The target was a DUF4382 domain-containing protein from a Myxococcales bacterium, and the sequence used may represent one domain of it.

Target sequence: MFAGALALALAPGCDGGDGDDGTSTSATGAPENPDPHVRFSGPVDLLDLCGVIGATNVYVRAERVGCIGSPPAPCTLPSMPTPIVGETAGCPSAATAKRMTVDVEAPGKYQVAAVTITESGTQELCYGVAGESVVEVSAAAIEAREEIAAEPLVGPCPEP

The starting design was a minibinder of 64 residues: SPFSDRELRRRLKRVKDLLMDAYVRGEMTLAGARAKLERFLEVHDVPWLQPVVEAHMREIAASR

Here is the predicted structure of the unmutated complex.
């Protein structure tokens, strides 16, 4: 009989008496990335996706769907773009919700989604800024290491 | 609950939209979708949102 293995997954309190990661870790807990980048972040409702939808895993991803700054440099998108995979969470999760991130390192127009993997297939939940799913990332934003907070939209990302 | 009623309704609607997309693609049944929406009510202890689940189910059923 397997019982309670997941409940053993945390050693929460023994070291928690200090500031818990109280040394100079990122305030969000997100991985450090020393390279020039833009970081998208958005709330992921892990209780809903893991506990209600029944996902086994959830990750965030960015997909470059357009170019910017084309003149004078040409910009082409590959016919089969490879998504940029960011943070991943397994299910079940101890956290009910988590801000999850994905970093992009090239200028462009991006769509960001949380991707759920279930026994029946994969689903996307699109994220956007001010209701827009396509988010422009300039070279200046990358150099400045800007962070962009995105919010869930409705359904998968629309076609660009 | 740490979430307001407004926020829970918003989250429930997002769950409904995921289920409706799966239903339209033939990857979810109406019974399965209802079970998951009712699971939401159980997980969040919000049984008074059952009328919202019924409205969402009518929308899902009409999407085909």
């Amino acid at each position: 009989m397997f019982a309670g293995a997941l409940a053993l997954a945390l050693a929460p309190g023994c070291d928690g008496g200090d500031g818990d990661d109280g040394t100079s870790t990122s305030a969000t807990g997100a991985p450090e990335n020393p390279d020039p980048h833009v970081r998208f972040s958005g709330p992921v409702d892990l209780l809903d996706l893991c506990g209600v939808i029944g996902a086994t895993n959830v990750y965030v991803r960015a997909e470059r769907v357009g170019c910017i700054g084309s003149p004078p440099a040409p910009c082409t998108l590959p016919s089969m773009p490879t998504p940029i995979v960011g943070e991943t969470a397994g299910c079940p999760s101890a956290a009910t919700a988590k801000r999850m991130t994905v970093d992009v390192e090239a200028p462009g127009k991006y769509q960001v989604a949380a991707v759920t993997i279930t026994e029946s297939g994969t689903q996307e939940l699109c994220y956007g800024v001010a209701g827009e799913s396509v988010v422009e990332v300039s070279a200046a934003a990358i150099e400045a290491r800007e962070e962009i907070a995105a919010e869930p939209l409705v359904g998968p990302c629309p076609e660009p | 609950s740490p979430f307001s009623d407004r926020e829970l309704r918003r989250r429930l609607k997002r769950v409904k939209d995921l289920l409706m997309d799966a239903y339209v693609r033939g990857e979810m049944t109406l019974a399965g979708a209802r079970a998951k929406l009712e699971r939401f009510l159980e997980v969040h202890d919000v049984p008074w949102l059952q009328p919202v689940v019924e409205a969402h189910m009518r929308e899902i059923a009409a999407s085909r």

The site on the target combined an acidic, partly hydrophobic stretch from Asp45 to Ile53, a mostly strand segment from Ser120 to Leu125, and a loop from Pro152 to Pro156. The binder faced it with two helices. None of these binders was made or assayed, so every structure and outcome here is a prediction. Each trial made one substitution in the working design, the best so far, and was compared with it.

In trial 1, Val15Asn weakened predicted binding. The valine, in the binder's first helix, had rested against the target's Asp48, and with asparagine no reliable binding arrangement emerged. A polar amide may have been a poor substitute for a compact hydrocarbon there.

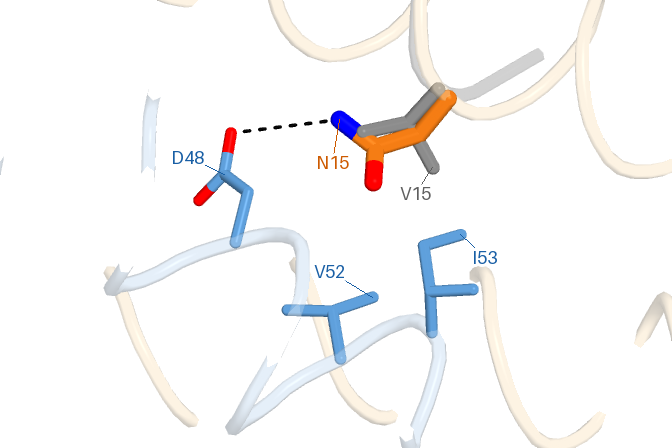
Val15Asn beside the target's Asp48, Val52 and Ile53, with the old side chain gray, the new one orange and target residues blue. Dashes in these pictures mark polar contacts in a single prediction; the text counts only contacts that most of the models share.

Trial 2 introduced Phe40Glu, and predicted affinity fell sharply. The ring, on the second helix, had lain against the target's Asp48 and Val52, whereas the variant could not be placed with confidence. Glutamate removed a broad nonpolar surface and probably brought like charges together at Asp48.

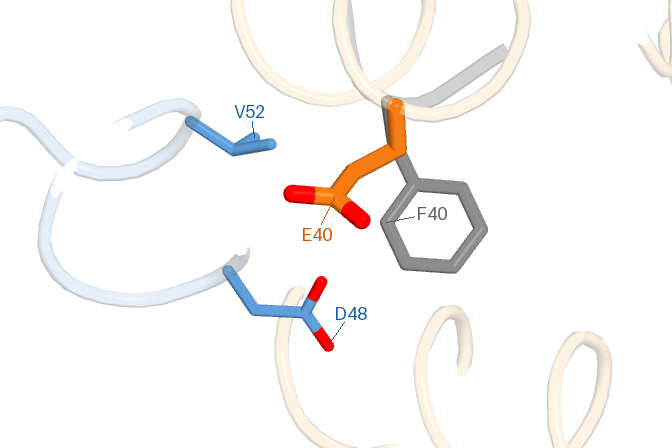
Phe40Glu with the target's Asp48 and Val52.

Phe40Met, in trial 3, ranked lower. It too left the binder's position uncertain. Methionine is hydrophobic and uncharged, so greasiness alone apparently could not replace a flat, rigid ring over the target's Asp48 and Val52.

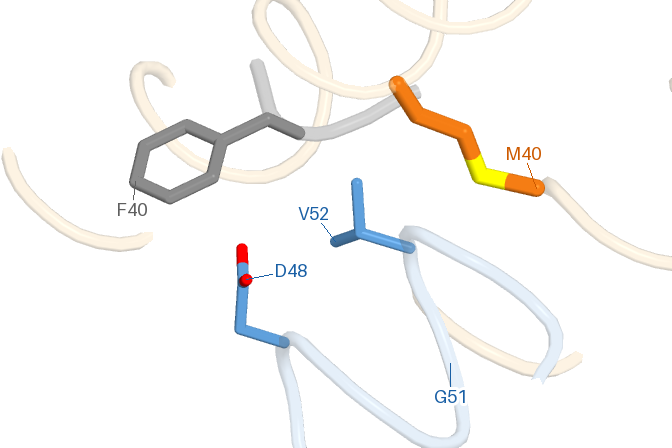
Phe40Met near Asp48, Gly51 and Val52 of the target.

With Asp17Arg in trial 4, predicted affinity rose. The aspartate, on the first helix, had touched the target's Val154, and the longer arginine reached Gly155 as well. Both the added reach and a positive charge facing an acidic target may have helped. This variant became the working design.

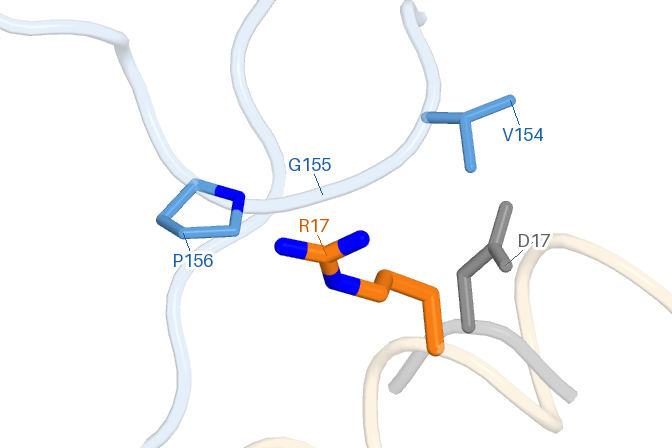
Asp17Arg alongside the target's Val154, Gly155 and Pro156.

Trial 5, Phe40Tyr, left predicted binding about the same. Tyrosine covered the target's Asp48 and Val52 as phenylalanine had. Set beside the glutamate and methionine results, this suggested that the aromatic ring mattered and the extra hydroxyl was merely tolerated. Phe40 was retained.

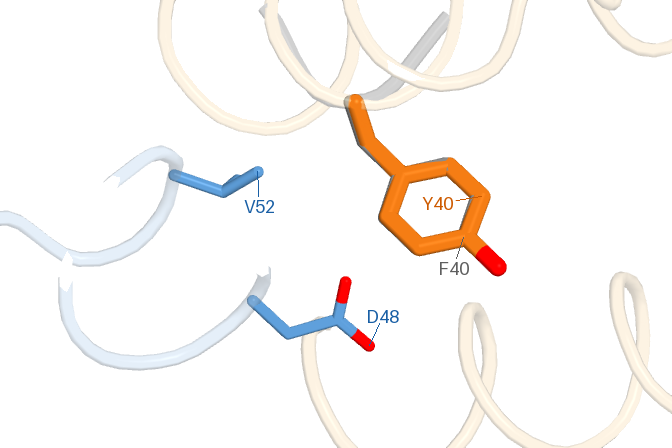
Phe40Tyr with Asp48 and Val52 of the target.

In trial 6, Arg11Leu was predicted to destabilize the complex greatly. From the first helix, the arginine had formed salt bridges with the target's Asp45 and Asp48. Leucine cannot pair with a carboxylate, and the binder took up a different position, with Leu11 against the target's Gly54. The charge pairing probably helped set where the binder sat.

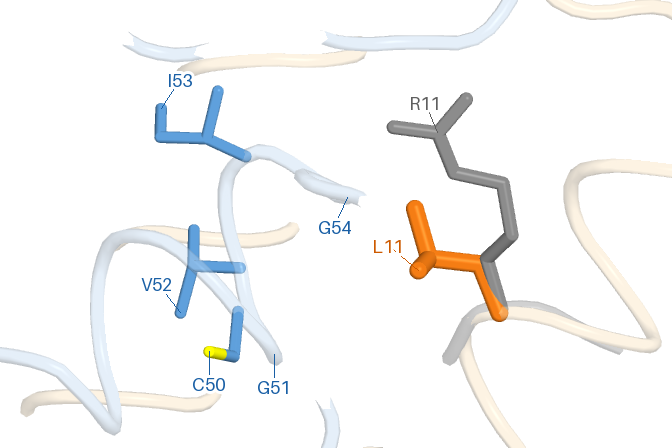
Arg11Leu and the target stretch from Cys50 to Gly54.

Val15Ala, in trial 7, ranked far lower. In this working design the valine only grazed the target's Asp48, Val52 and Ile53, and alanine kept just a faint touch on Ile53. Such light contacts hardly explained so large a loss, though valine may have filled space that supported its neighbors.

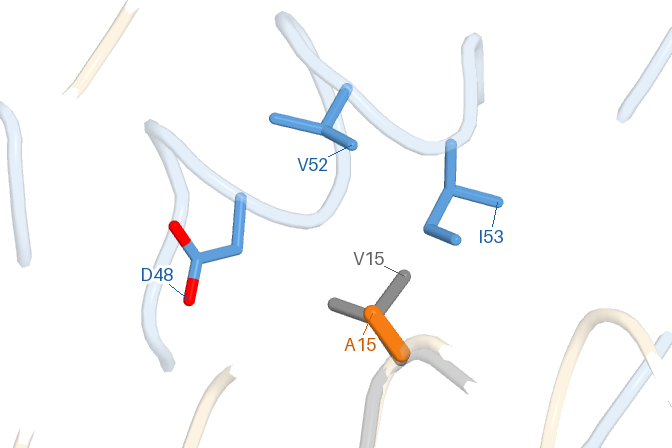
Val15Ala near the target's Asp48, Val52 and Ile53.

Trial 8 made Asp21Ser, and predicted binding was weaker. The aspartate, further along the first helix, had leaned on the target's Pro156, which the shorter serine scarcely reached. The binder's Arg17 also lost its contact with Gly155. One possibility is that Asp21, a helical turn away, had held that arginine in place by charge attraction.

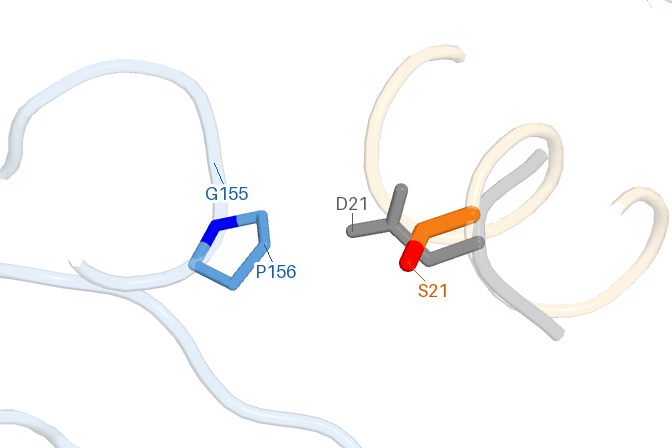
Asp21Ser beside the target's Gly155 and Pro156.

Predicted affinity fell steeply with Leu19Met in trial 9. The leucine, on the first helix, had nestled against the target's Ile53, and the methionine variant gave no dependable model of the complex. Both residues are hydrophobic and similar in size, so the branched shape of leucine was probably important.

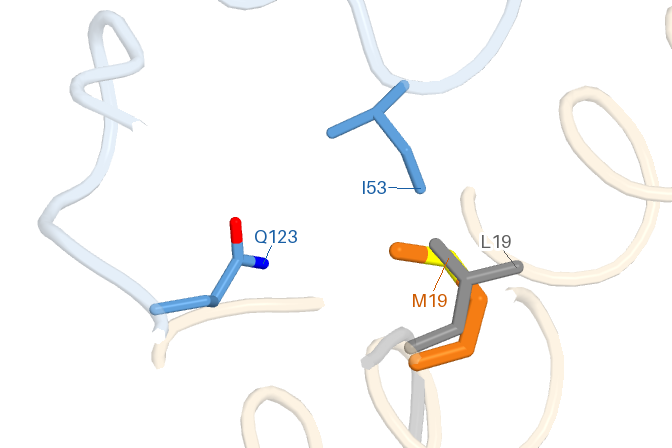
Leu19Met with the target's Ile53 and Gln123.

In trial 10, Glu27Asp made little difference to the ranking. This residue, in the loop between the binder's helices, had made a backbone hydrogen bond with the target's Ser120, while aspartate simply lay against that serine. The bond appeared dispensable, and Glu27 stayed.

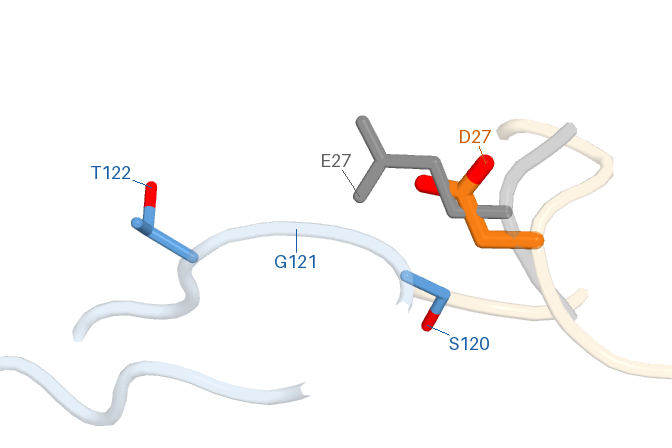
Glu27Asp near Ser120, Gly121 and Thr122 of the target.

Trial 11 brought Glu7Arg, and predicted binding was much stronger. Neither residue at this position, early in the first helix, kept a lasting contact with the target. Elsewhere, the binder's His44 gained contact with the target's Leu47, and Val43 lost contact with Val52. These small shifts did not account for the gain, but reversing a negative charge may have improved long-range attraction to the acidic site. Arg7 joined Arg17 in the working design.

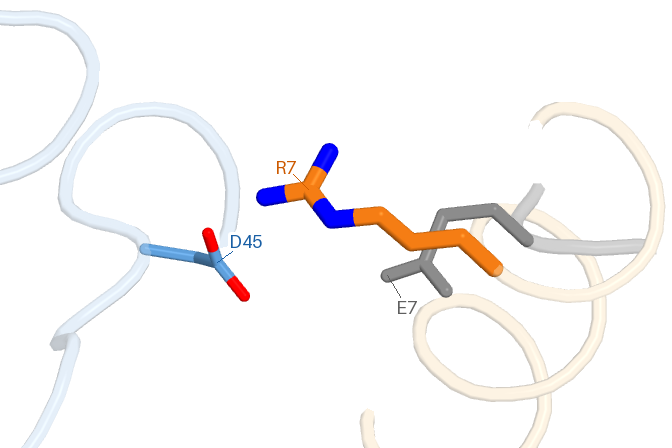
Glu7Arg shown with the target's Asp45.

Lys36Phe, in trial 12, ranked far lower. The lysine, on the second helix, had lain along the target's Ile53 and donated a hydrogen bond to its backbone. No trustworthy complex was found with phenylalanine, whose bulky ring offers neither a donor nor a positive charge.

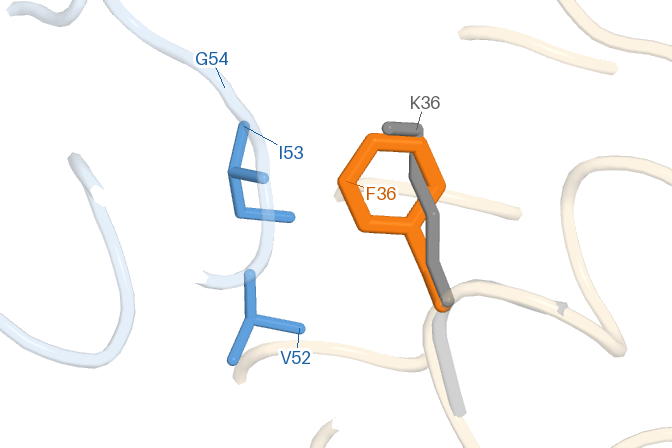
Lys36Phe with the target's Val52, Ile53 and Gly54.

In trial 13, Val15Thr was predicted to destabilize the complex severely. Valine had contacted the target's Asp48, but threonine met Gly51 and hydrogen-bonded to its backbone, with the binder docked differently. Threonine is nearly the same shape as valine, so the position seemed to need nonpolar character as well as size. A new hydrogen bond did not guarantee a better design.

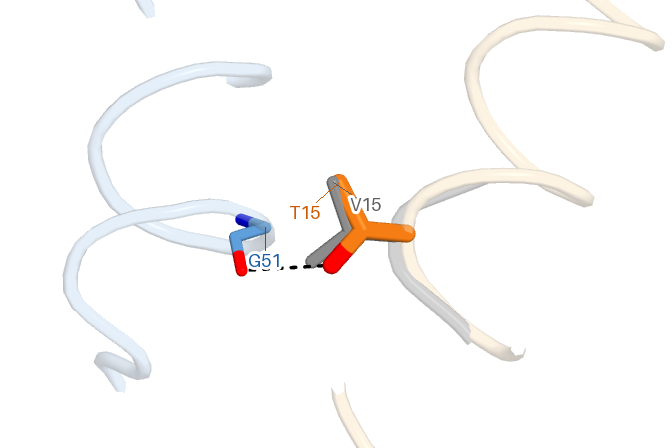
Val15Thr beside the target's Gly51.

Predicted affinity was essentially unchanged by Val43Ile in trial 14. Both side chains, on the second helix, sat against the target's Leu47, and the binder's Lys36 moved its hydrogen bond from the backbone of Ile53 to that of Val52. There seemed to be room for an extra carbon but no reward for it, and Val43 was kept.

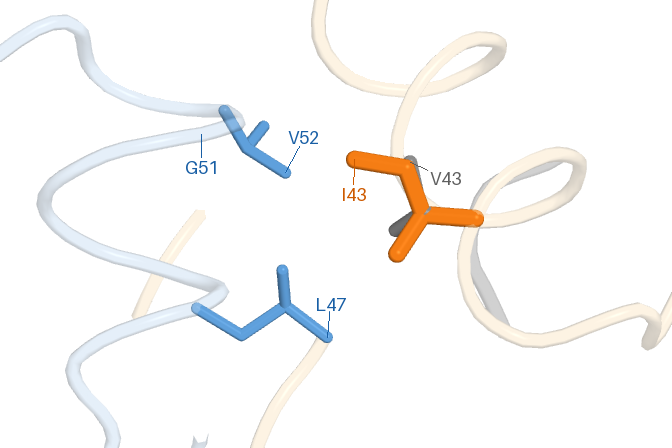
Val43Ile near the target's Leu47, Gly51 and Val52.

Trial 15, Lys13Leu, ranked higher. Lysine and leucine both touched the target's Val154 from the first helix, but leucine was plausibly the better partner for a hydrophobic side chain. Next door, the binder's Arg14 gave up its salt bridge with Asp45 and formed hydrogen bonds to the backbone of the target's Pro152 and Leu153, which may also have contributed. Leu13 was carried forward with Arg7 and Arg17.

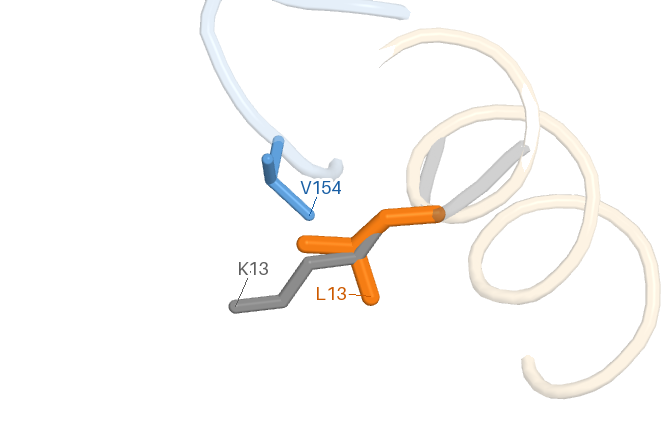
Lys13Leu with Val154 of the target.

Trial 16 applied Val15Ala to this new working design, and predicted binding was far weaker. The binder shifted, so that position 15 met the target's Gly51 instead of Asp48. The binder's Arg25 lost its hydrogen bond to the backbone of Thr122, and Lys36 lost both its bond to Ile53 and its packing there. This supported the idea that valine acted as a spacer, keeping other contacts aligned.

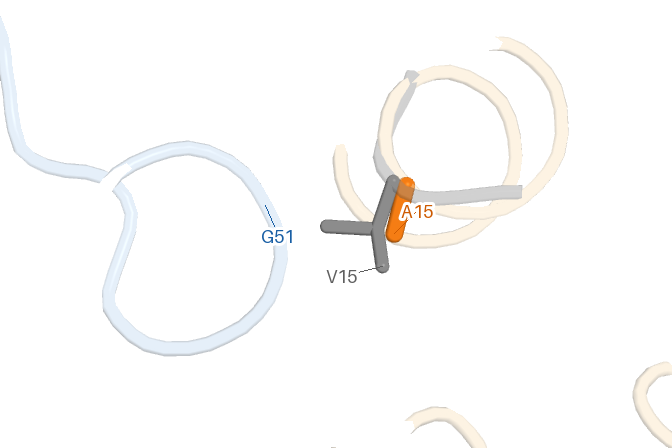
Val15Ala beside the target's Gly51.

With Leu18Arg in trial 17, predicted affinity dropped heavily. The leucine, on the first helix, had fitted against the target's Ile53 and Gln123 and made a backbone hydrogen bond with the latter. The arginine variant had no convincing placement. Positive charge was thus not useful everywhere, and here a long, charged side chain probably disrupted close hydrophobic packing.

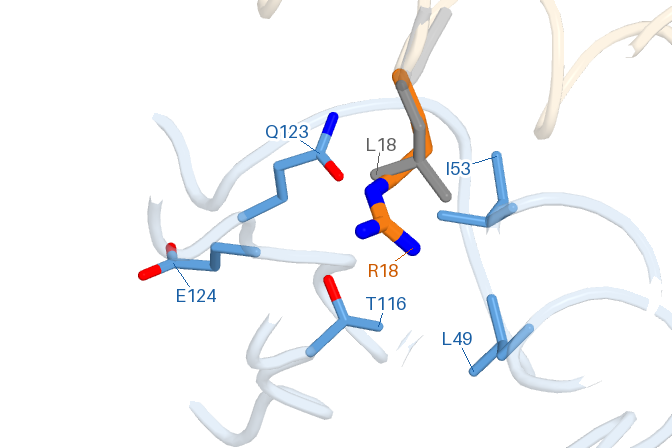
Leu18Arg among the target's Leu49, Ile53, Thr116, Gln123 and Glu124.

Arg11Leu returned in trial 18 and ranked far lower. The salt bridges to the target's Asp45 and Asp48 were again removed, and this time no credible arrangement replaced them. The arginines added at positions 7 and 17 evidently could not stand in for one that paired directly with those aspartates.

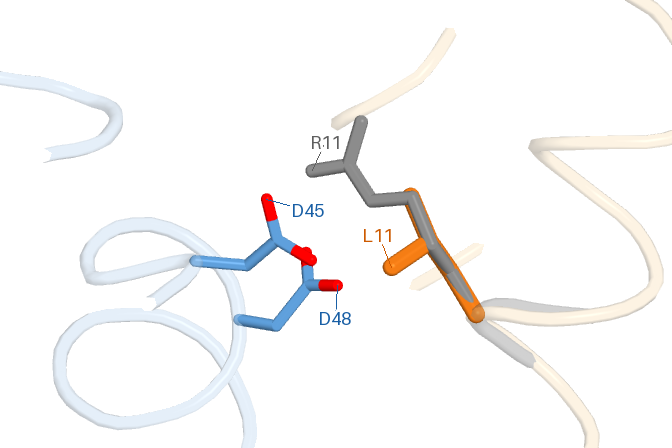
Arg11Leu with the target's Asp45 and Asp48.

In trial 19, Asp21Phe made predicted binding much weaker. The aspartate now only brushed the target's Pro156, and phenylalanine pressed against it more fully. The binder's Arg17 gained a hydrogen bond to the backbone of Val154 but lost its contact with Gly155, as it had with Asp21Ser. Since both a smaller and a larger neutral residue did worse, the negative charge may have mattered more than contact with the proline.

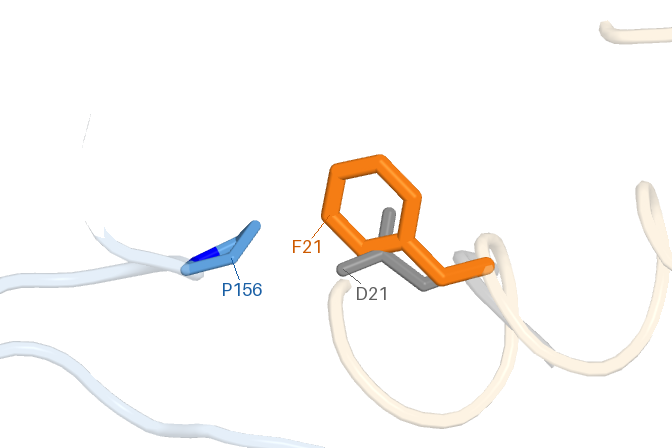
Asp21Phe beside the target's Pro156.

The best design overall was the one from trial 15, carrying Glu7Arg, Lys13Leu and Asp17Arg. It ranked far higher than the start, and its interface was modelled with confidence.

Final sequence: SPFSDRRLRRRLLRVKRLLMDAYVRGEMTLAGARAKLERFLEVHDVPWLQPVVEAHMREIAASR

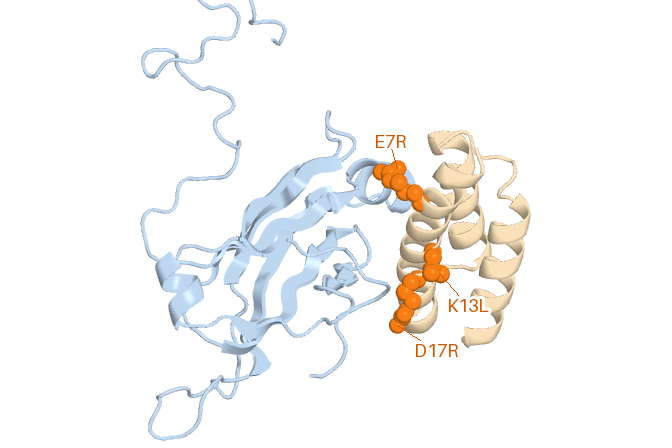
The whole final complex, with the target pale blue, the binder pale orange and the side chains that differ from the start as orange spheres.

Taken together, the predictions favored a closely fitted nonpolar center on the binder: valine at 15 by the target's Asp48, leucines at 18 and 19 against Ile53, and phenylalanine or tyrosine at 40 over Asp48 and Val52. Around it they favored arginine at 11 to pair with Asp45 and Asp48, and lysine at 36 to bond to the backbone near Ile53. Valine and isoleucine served about equally at 43 against Leu47.

The predicted gains came from the edges, with arginine at 7 facing an acidic target without steady contact, and leucine at 13 and arginine at 17 along the target's Val154 loop. Aspartate was preferred at 21, while either acidic residue served at 27. The predictions argued against shrinking position 15 or making it polar, putting charge at 18 or 40, using flexible methionine at 19 or 40, and trading the charged residues at 11, 21 or 36 for hydrophobic ones.